Scientist: The target is an IDEAL domain-containing protein from Campylobacterota, possibly a single domain of it: MDASSKSYIETVSKHCYSQLTYYQFNTSTLKVSEQYRAGRLSALKYVSELTFKYLQEEKRLREEFRQKLIEQMKLHTALQDGEYKNGLYDGLNEMLNVKA

The starting minibinder is: NRKELKKELRTLKAKLFLLNVKLAALLDFLGQVMNAAEIAAKTGDPEAIEFVEGFDAKGYTKYLKETGKEIPKTIKEIIEVKKKLNN

Predicted starting complex, target first:
Amino acid sequence: MDASSKSYIETVSKHCYSQLTYYQFNTSTLKVSEQYRAGRLSALKYVSELTFKYLQEEKRLREEFRQKLIEQMKLHTALQDGEYKNGLYDGLNEMLNVKA
Amino acid sequence: NRKELKKELRTLKAKLFLLNVKLAALLDFLGQVMNAAEIAAKTGDPEAIEFVEGFDAKGYTKYLKETGKEIPKTIKEIIEVKKKLNN
């Protein structure tokens, strides 16, 4: 595995779990709807599972990982516009923008 | 067989890495809660008070305890797989 690609996946996992903890255990200071929070958590849970798969199987292609996140956004285009979709898309986009 | 043991070892190491990342995030969040509680007590800052009052202490404590139990279990499993690979 390319050391740069492994470092990227590990960095994404750290950001992902930081955000998971924030949205999971901080219920009254979030100035967002419950639907937005649910979307955020759904995206972050998907990303956490994907990082485990890539680390477990020693898959190290940064671009392949990123394409999986983009694919999720494309698969969810049919969702009704609303706070859940906003949270889901914000969660996926934030993880796509992680720099490593 | 050896190929299966090596795959199991890689899986366990990935699990342990993610458990440690999870623990670090939990401890960092608790630090943020404790800092907000200090600010609330000293200044009455309404944002700090709101943050502390919104903290899900029961859910957090359960999640922290589960993570703390999983880490030593995973380490023990790694040790056992390594022993099998060295026979």

Colleague: All structures and binding outcomes here are computed predictions, not measurements.

Scientist: What do the binder substitutions F17Y and K22Q, both in helix 1, do in the first round?

Colleague: Predicted binding is improved, and both carry forward. The binder's Tyr17 lies against target Glu10 and Leu55, as phenylalanine did. Gln22 keeps lysine's contact with the target's own Tyr17 and adds a hydrogen bond to it. That bond may help, but neither substitution is tested alone.

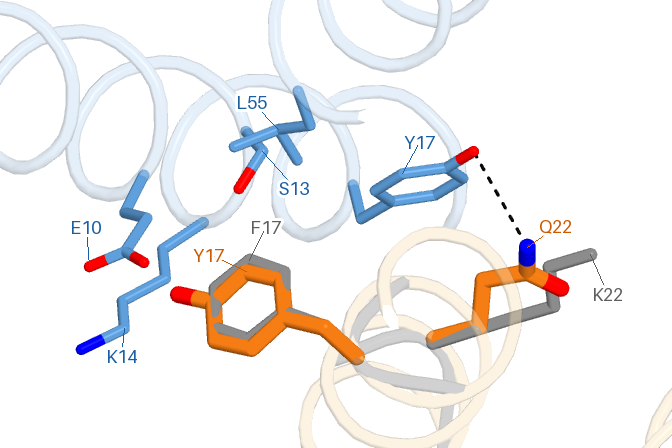
F17Y and K22Q near target Glu10, Tyr17 and Leu55, with old side chains gray, new ones orange and target residues blue. Here and below, any dashes link polar atoms that lie close in one sampled model; the text counts only contacts that most of the models share.

Scientist: What about D56I in the binder's loop, with Y63H in helix 3?

Colleague: This ranks higher and becomes the best design so far. Ile56 retains the backbone hydrogen bond and packing with target Phe25, and its nonpolar side chain also reaches target Thr27. His63 meets Phe25 as tyrosine did, while binder Phe51 gains a backbone hydrogen bond to target Asn26. Either substitution could be responsible.

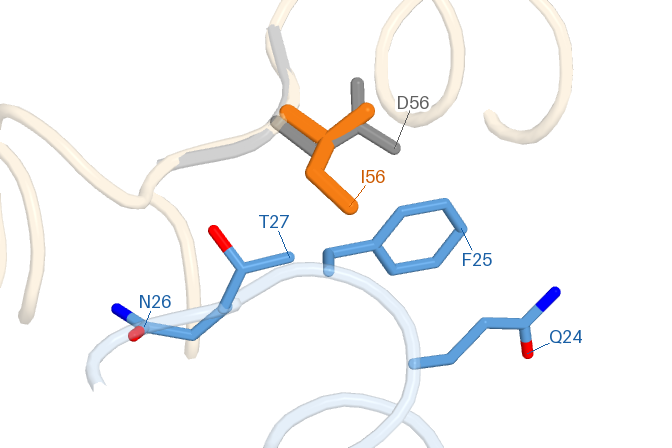
D56I beside target Phe25, Asn26 and Thr27.

Scientist: And R10N with Q22V, along helix 1?

Colleague: Predicted binding is much weaker, so neither stays. Asn10 hydrogen-bonds to target Glu58, where arginine rested, and Val22 still touches target Tyr17. Losing a positive charge near the glutamate, or an amide near the tyrosine, might matter, but the contacts don't explain so large a drop.

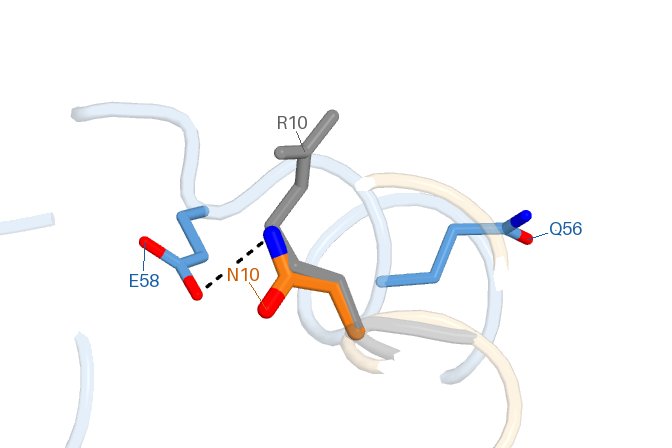
R10N near target Gln56 and Glu58.

Scientist: How do L18V and V21W fare in the middle of that helix?

Colleague: They rank far lower. Binder position 18 keeps target Phe52 but trades Leu55 for Tyr17. Trp21 keeps target Lys14 and leaves Tyr17, spreading over Glu10, Ser13 and Leu55. The binder's Tyr17 and Ala25 lose their contacts, which suggests that the bulky indole disturbs the fit of neighboring side chains.

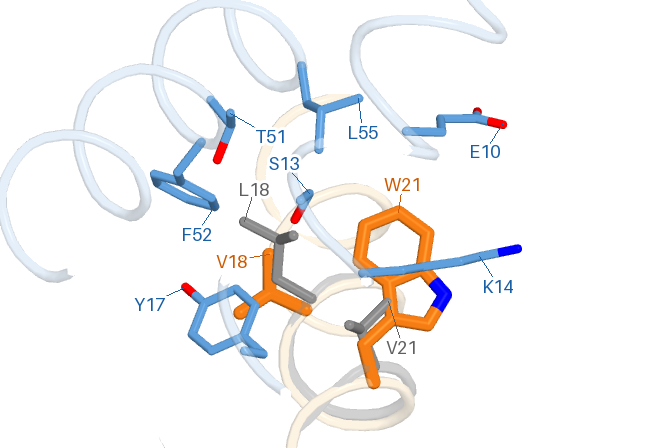
L18V and V21W among target Glu10, Lys14, Tyr17, Phe52 and Leu55.

Scientist: What happens with F29I in helix 1 and F51L in helix 2?

Colleague: The pair is predicted to be very harmful, and no reliable bound arrangement emerges. Binder Phe29 normally lies against target Thr21, Tyr22 and Phe25, and binder Phe51 against target Tyr22 and Asn26. Smaller aliphatic side chains may be unable to replace flat rings on this aromatic surface.

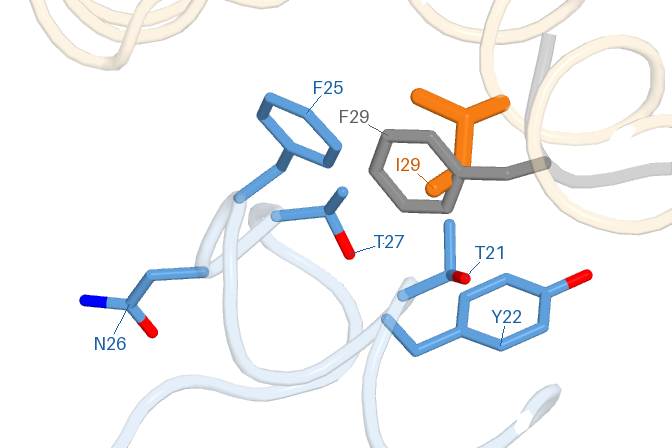
F29I near target Thr21, Tyr22 and Phe25.

Scientist: Suppose helix 1 takes L26Y and helix 3 takes Y60R?

Colleague: Predicted binding is greatly reduced. Both positions still touch target Phe25, and Arg60 adds a hydrogen bond to its backbone. However, binder Phe51 loses its packing with target Tyr22 and its bond to Asn26. The Phe25 ring may prefer less polar neighbors, even at the price of a hydrogen bond.

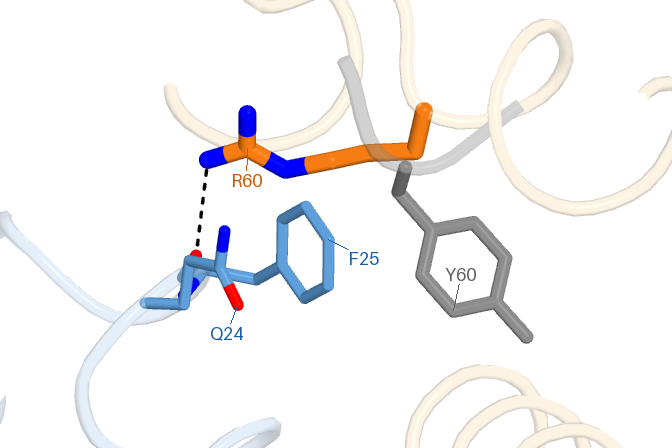
Y60R beside target Gln24 and Phe25.

Scientist: What comes of V21E with G54W, in helices 1 and 2?

Colleague: That variant ranks far lower and cannot be placed on the target with confidence. Glutamate brings a charge to where Val21 meets target Lys14 and Tyr17. Tryptophan adds bulk where Gly54 hydrogen-bonds through its backbone to target Thr27. Either could upset the fit.

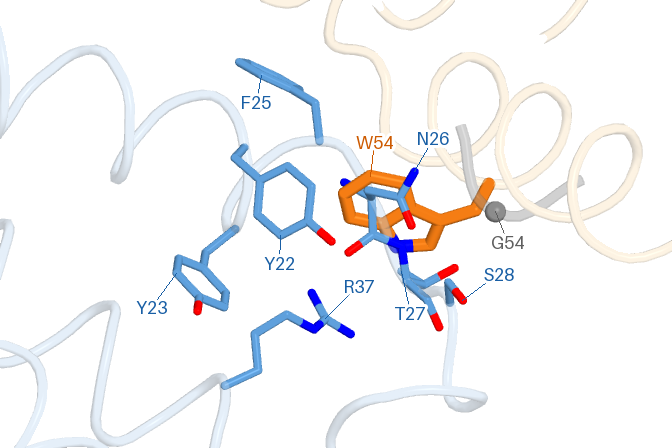
G54W, overlaid on the earlier design's pose, near target Asn26, Thr27 and Ser28.

Scientist: And Q22K together with H63D?

Colleague: Predicted binding is weaker, so the binder keeps Gln22 and His63. Lys22 still contacts target Tyr17, and Asp63 target Phe25, but binder Phe51 leaves target Tyr22. A carboxylate is probably a poorer partner for Phe25 than a histidine ring, though restoring lysine may also cost something.

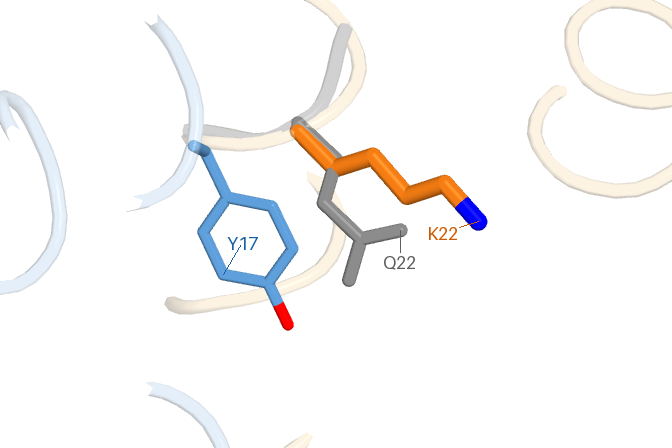
Q22K beside target Tyr17.

Scientist: How does helix 1 respond to T11N and V21N?

Colleague: The design ranks much lower, and its bound position is uncertain. Thr11 had hydrogen-bonded to target Gln56, and asparagine may not reproduce that geometry. Asn21 also replaces a compact, branched side chain with a polar amide, which could sit poorly against target Lys14 and Tyr17.

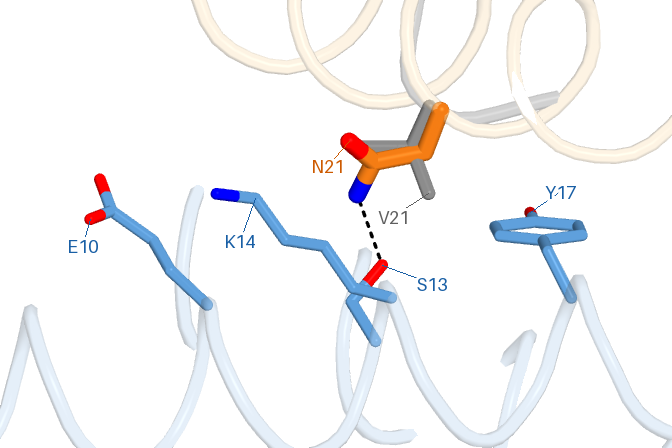
V21N near target Lys14 and Tyr17.

Scientist: What about F29L paired with F51R?

Colleague: Predicted binding is sharply reduced, with no trustworthy model of the complex. The binder loses both rings that meet target Tyr22. Leucine preserves hydrophobicity and arginine offers a flat, charged group, but together they apparently cannot stand in for the phenylalanines.

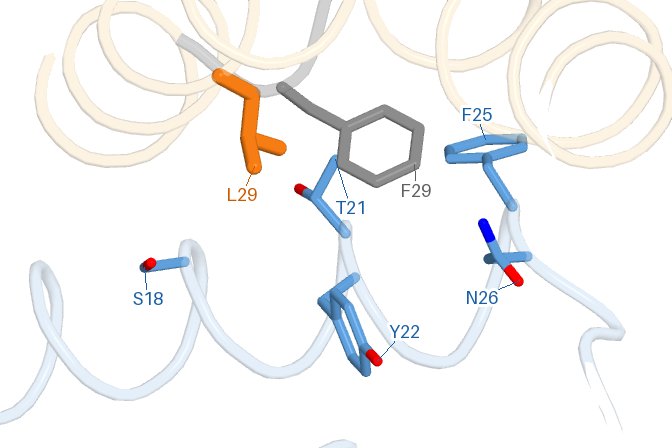
F29L, overlaid on the earlier design's pose, near target Thr21, Tyr22 and Phe25.

Scientist: Where does A14L in helix 1, with I56V in the loop, come out?

Colleague: It ranks lower. Leu14 touches target Phe52, Leu55 and Gln56 just as alanine did, but binder Tyr17 and Leu18 both lose Leu55, as though the larger side chain props the helix away. Val56 holds on to target Phe25 but no longer reaches Thr27.

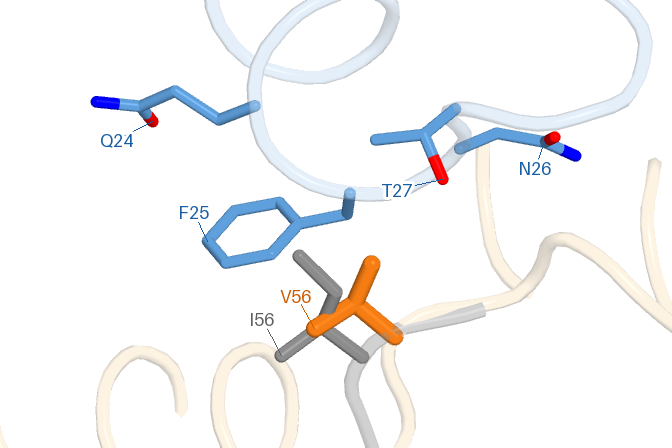
I56V beside target Phe25 and Thr27.

Scientist: And Y17R in helix 1 with E47D in helix 2?

Colleague: Together they are predicted to be strongly harmful. Arg17 forms a salt bridge with target Glu10, but gives up tyrosine's contact with Leu55 and approaches the target's positive Lys6. Binder position 47 only grazes the target before and after, so lost packing and repulsion at 17 seem the likelier causes.

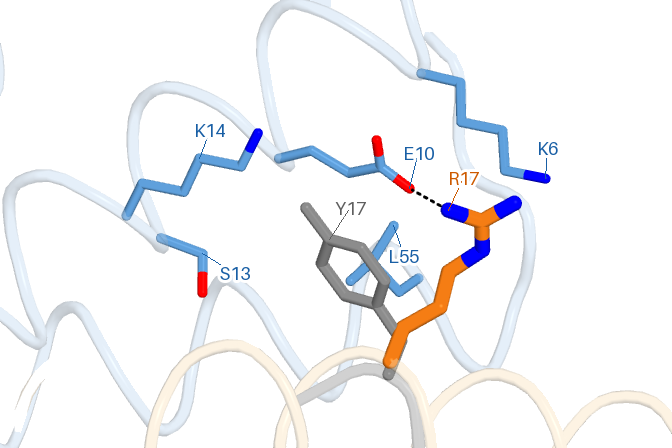
Y17R near target Lys6, Glu10 and Leu55.

Scientist: What does a round with E50D in helix 2 and I56D give?

Colleague: Predicted binding is stronger, making this the best design so far. Glu50 touched target Ser28 and Leu30 and bonded to the backbone of Thr29. The shorter Asp50 keeps Leu30 and hydrogen-bonds to Ser28. Asp56 loses target Thr27 but retains its packing and backbone bond with Phe25. Binder Lys15 and Glu47 also gain contacts with target Phe52 and Lys31, respectively. Position 56 is back to its starting residue, so isoleucine is evidently dispensable.

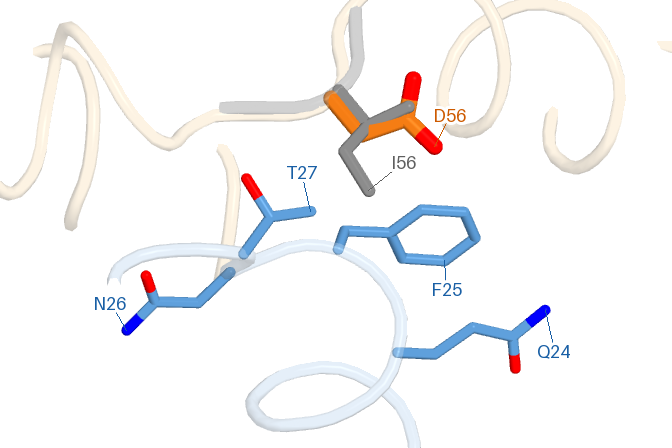
I56D beside target Phe25, Asn26 and Thr27.

Scientist: From that design, what do F51Y and G59F do?

Colleague: They rank far lower, leaving no dependable bound structure. Tyrosine adds a hydroxyl to the binder ring that meets target Tyr22 and Asn26. Gly59, in helix 3, only brushes target Phe25, and there may be no room for a ring there. Crowding at either site is plausible.

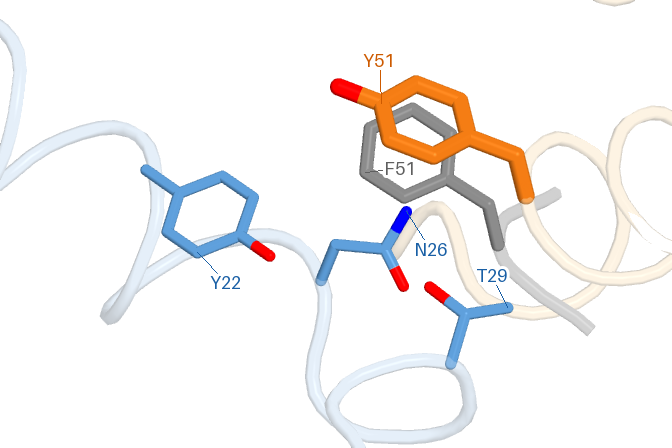
F51Y near target Tyr22, Asn26 and Thr29.

Scientist: How about R10Q with V21T?

Colleague: Predicted binding is essentially unchanged, and neither is adopted. Gln10 keeps arginine's contact with target Glu58 and adds a hydrogen bond to the backbone of Leu55, so a positive charge seems unnecessary there. Thr21 meets target Lys14 and Tyr17 as valine does. Threonine shares valine's small, branched shape, which may distinguish it from tryptophan, glutamate and asparagine.

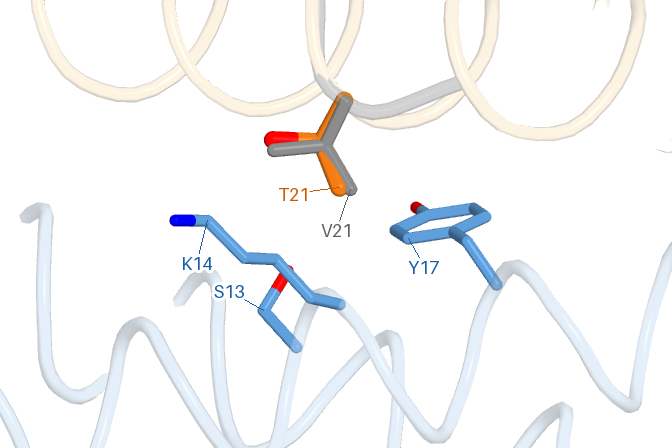
V21T near target Ser13, Lys14 and Tyr17.

Scientist: And K15V in helix 1, alongside G54T?

Colleague: These are predicted to be harmless, though the best design so far stays as it is. Val15 takes over lysine's contact with target Phe52. Thr54 preserves glycine's backbone bonds to target Thr27, adds a hydrogen bond to Asn26 and touches Ser28. Binder Glu47 and Phe51 lose target Lys31 and Tyr22, perhaps offsetting those gains.

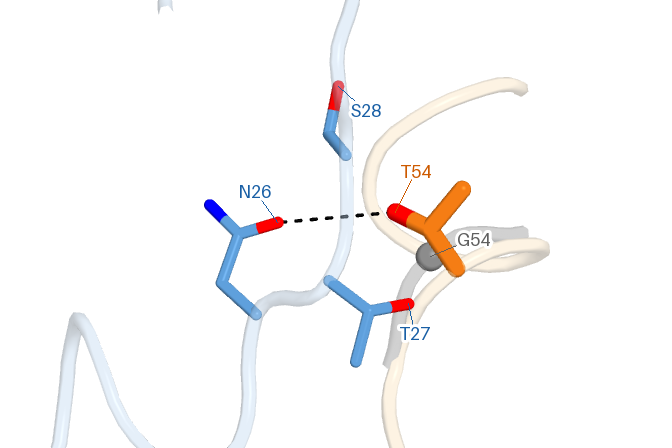
G54T beside target Asn26, Thr27 and Ser28.

Scientist: What is the effect of L18F with G54R?

Colleague: The variant ranks about level and is not carried forward. Phe18 keeps leucine's contacts with target Phe52 and Leu55 and extends to Ser13, Tyr17 and Thr51. Arg54 maintains the backbone bonds to target Thr27 and touches Ser28, so this position can accept a long side chain. Again, the contacts of binder Glu47 with target Lys31 and of binder Phe51 with target Tyr22 disappear.

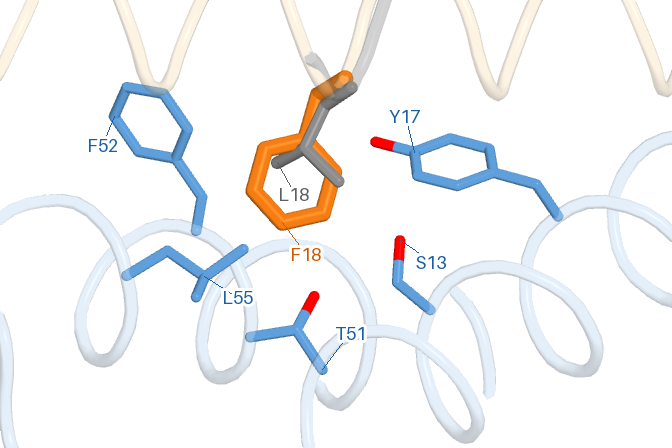
L18F among target Tyr17, Thr51, Phe52 and Leu55.

Scientist: What about F29V and F51Y?

Colleague: Predicted binding is far weaker. Val29 keeps target Thr21 but loses Tyr22 and Phe25. Tyr51 stays on target Asn26 while trading Tyr22 for Thr29. Neither position now covers Tyr22, which supports the inference that this aromatic packing matters.

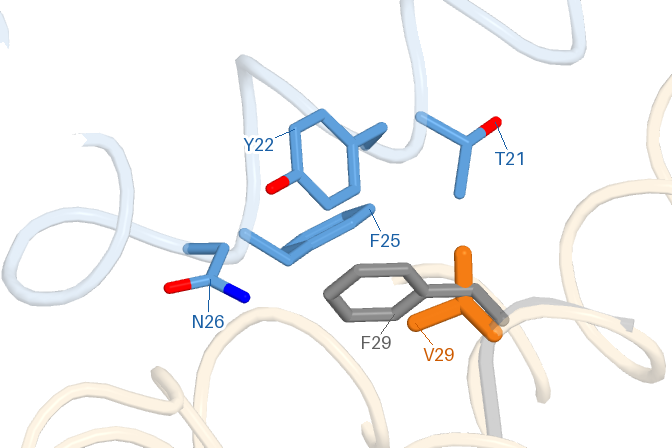
F29V near target Thr21, Tyr22 and Phe25.

Scientist: Which design is best overall?

Colleague: The one from round thirteen, which ranks far higher than the start and differs from it by F17Y, K22Q, E50D and Y63H. Its interface is predicted with confidence, and its sequence is: NRKELKKELRTLKAKLYLLNVQLAALLDFLGQVMNAAEIAAKTGDPEAIDFVEGFDAKGYTKHLKETGKEIPKTIKEIIEVKKKLNN

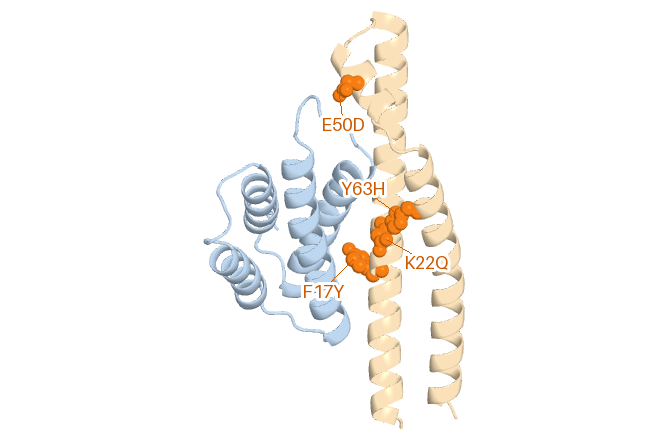
The final complex, with the target pale blue, the binder pale orange and side chains that differ from the start as orange spheres.

Scientist: So what does this target want from a binder?

Colleague: The substitutions come in pairs, so individual preferences are inferences. The predictions favor phenylalanine at binder positions 29 and 51, against target Tyr22 and its neighbors, with binder Leu26, Tyr60 and His63 around target Phe25. Binder positions 54 and 56 hold the target's loop through backbone hydrogen bonds and allow some variety, while Asp50 offers a short polar partner for target Ser28.

Along the binder's helix 1, they favor a small Ala14, an aromatic ring at 17 and leucine or phenylalanine at 18, around target Phe52 and Leu55. Valine or threonine at 21 and glutamine at 22 suit target Tyr17, and binder Thr11 supplies a hydrogen bond to target Gln56. They argue against replacing the two phenylalanines, adding bulk at 14, 21 or 59, and introducing charge at 17, 21, 60 or 63, even when a new hydrogen bond or salt bridge comes with it.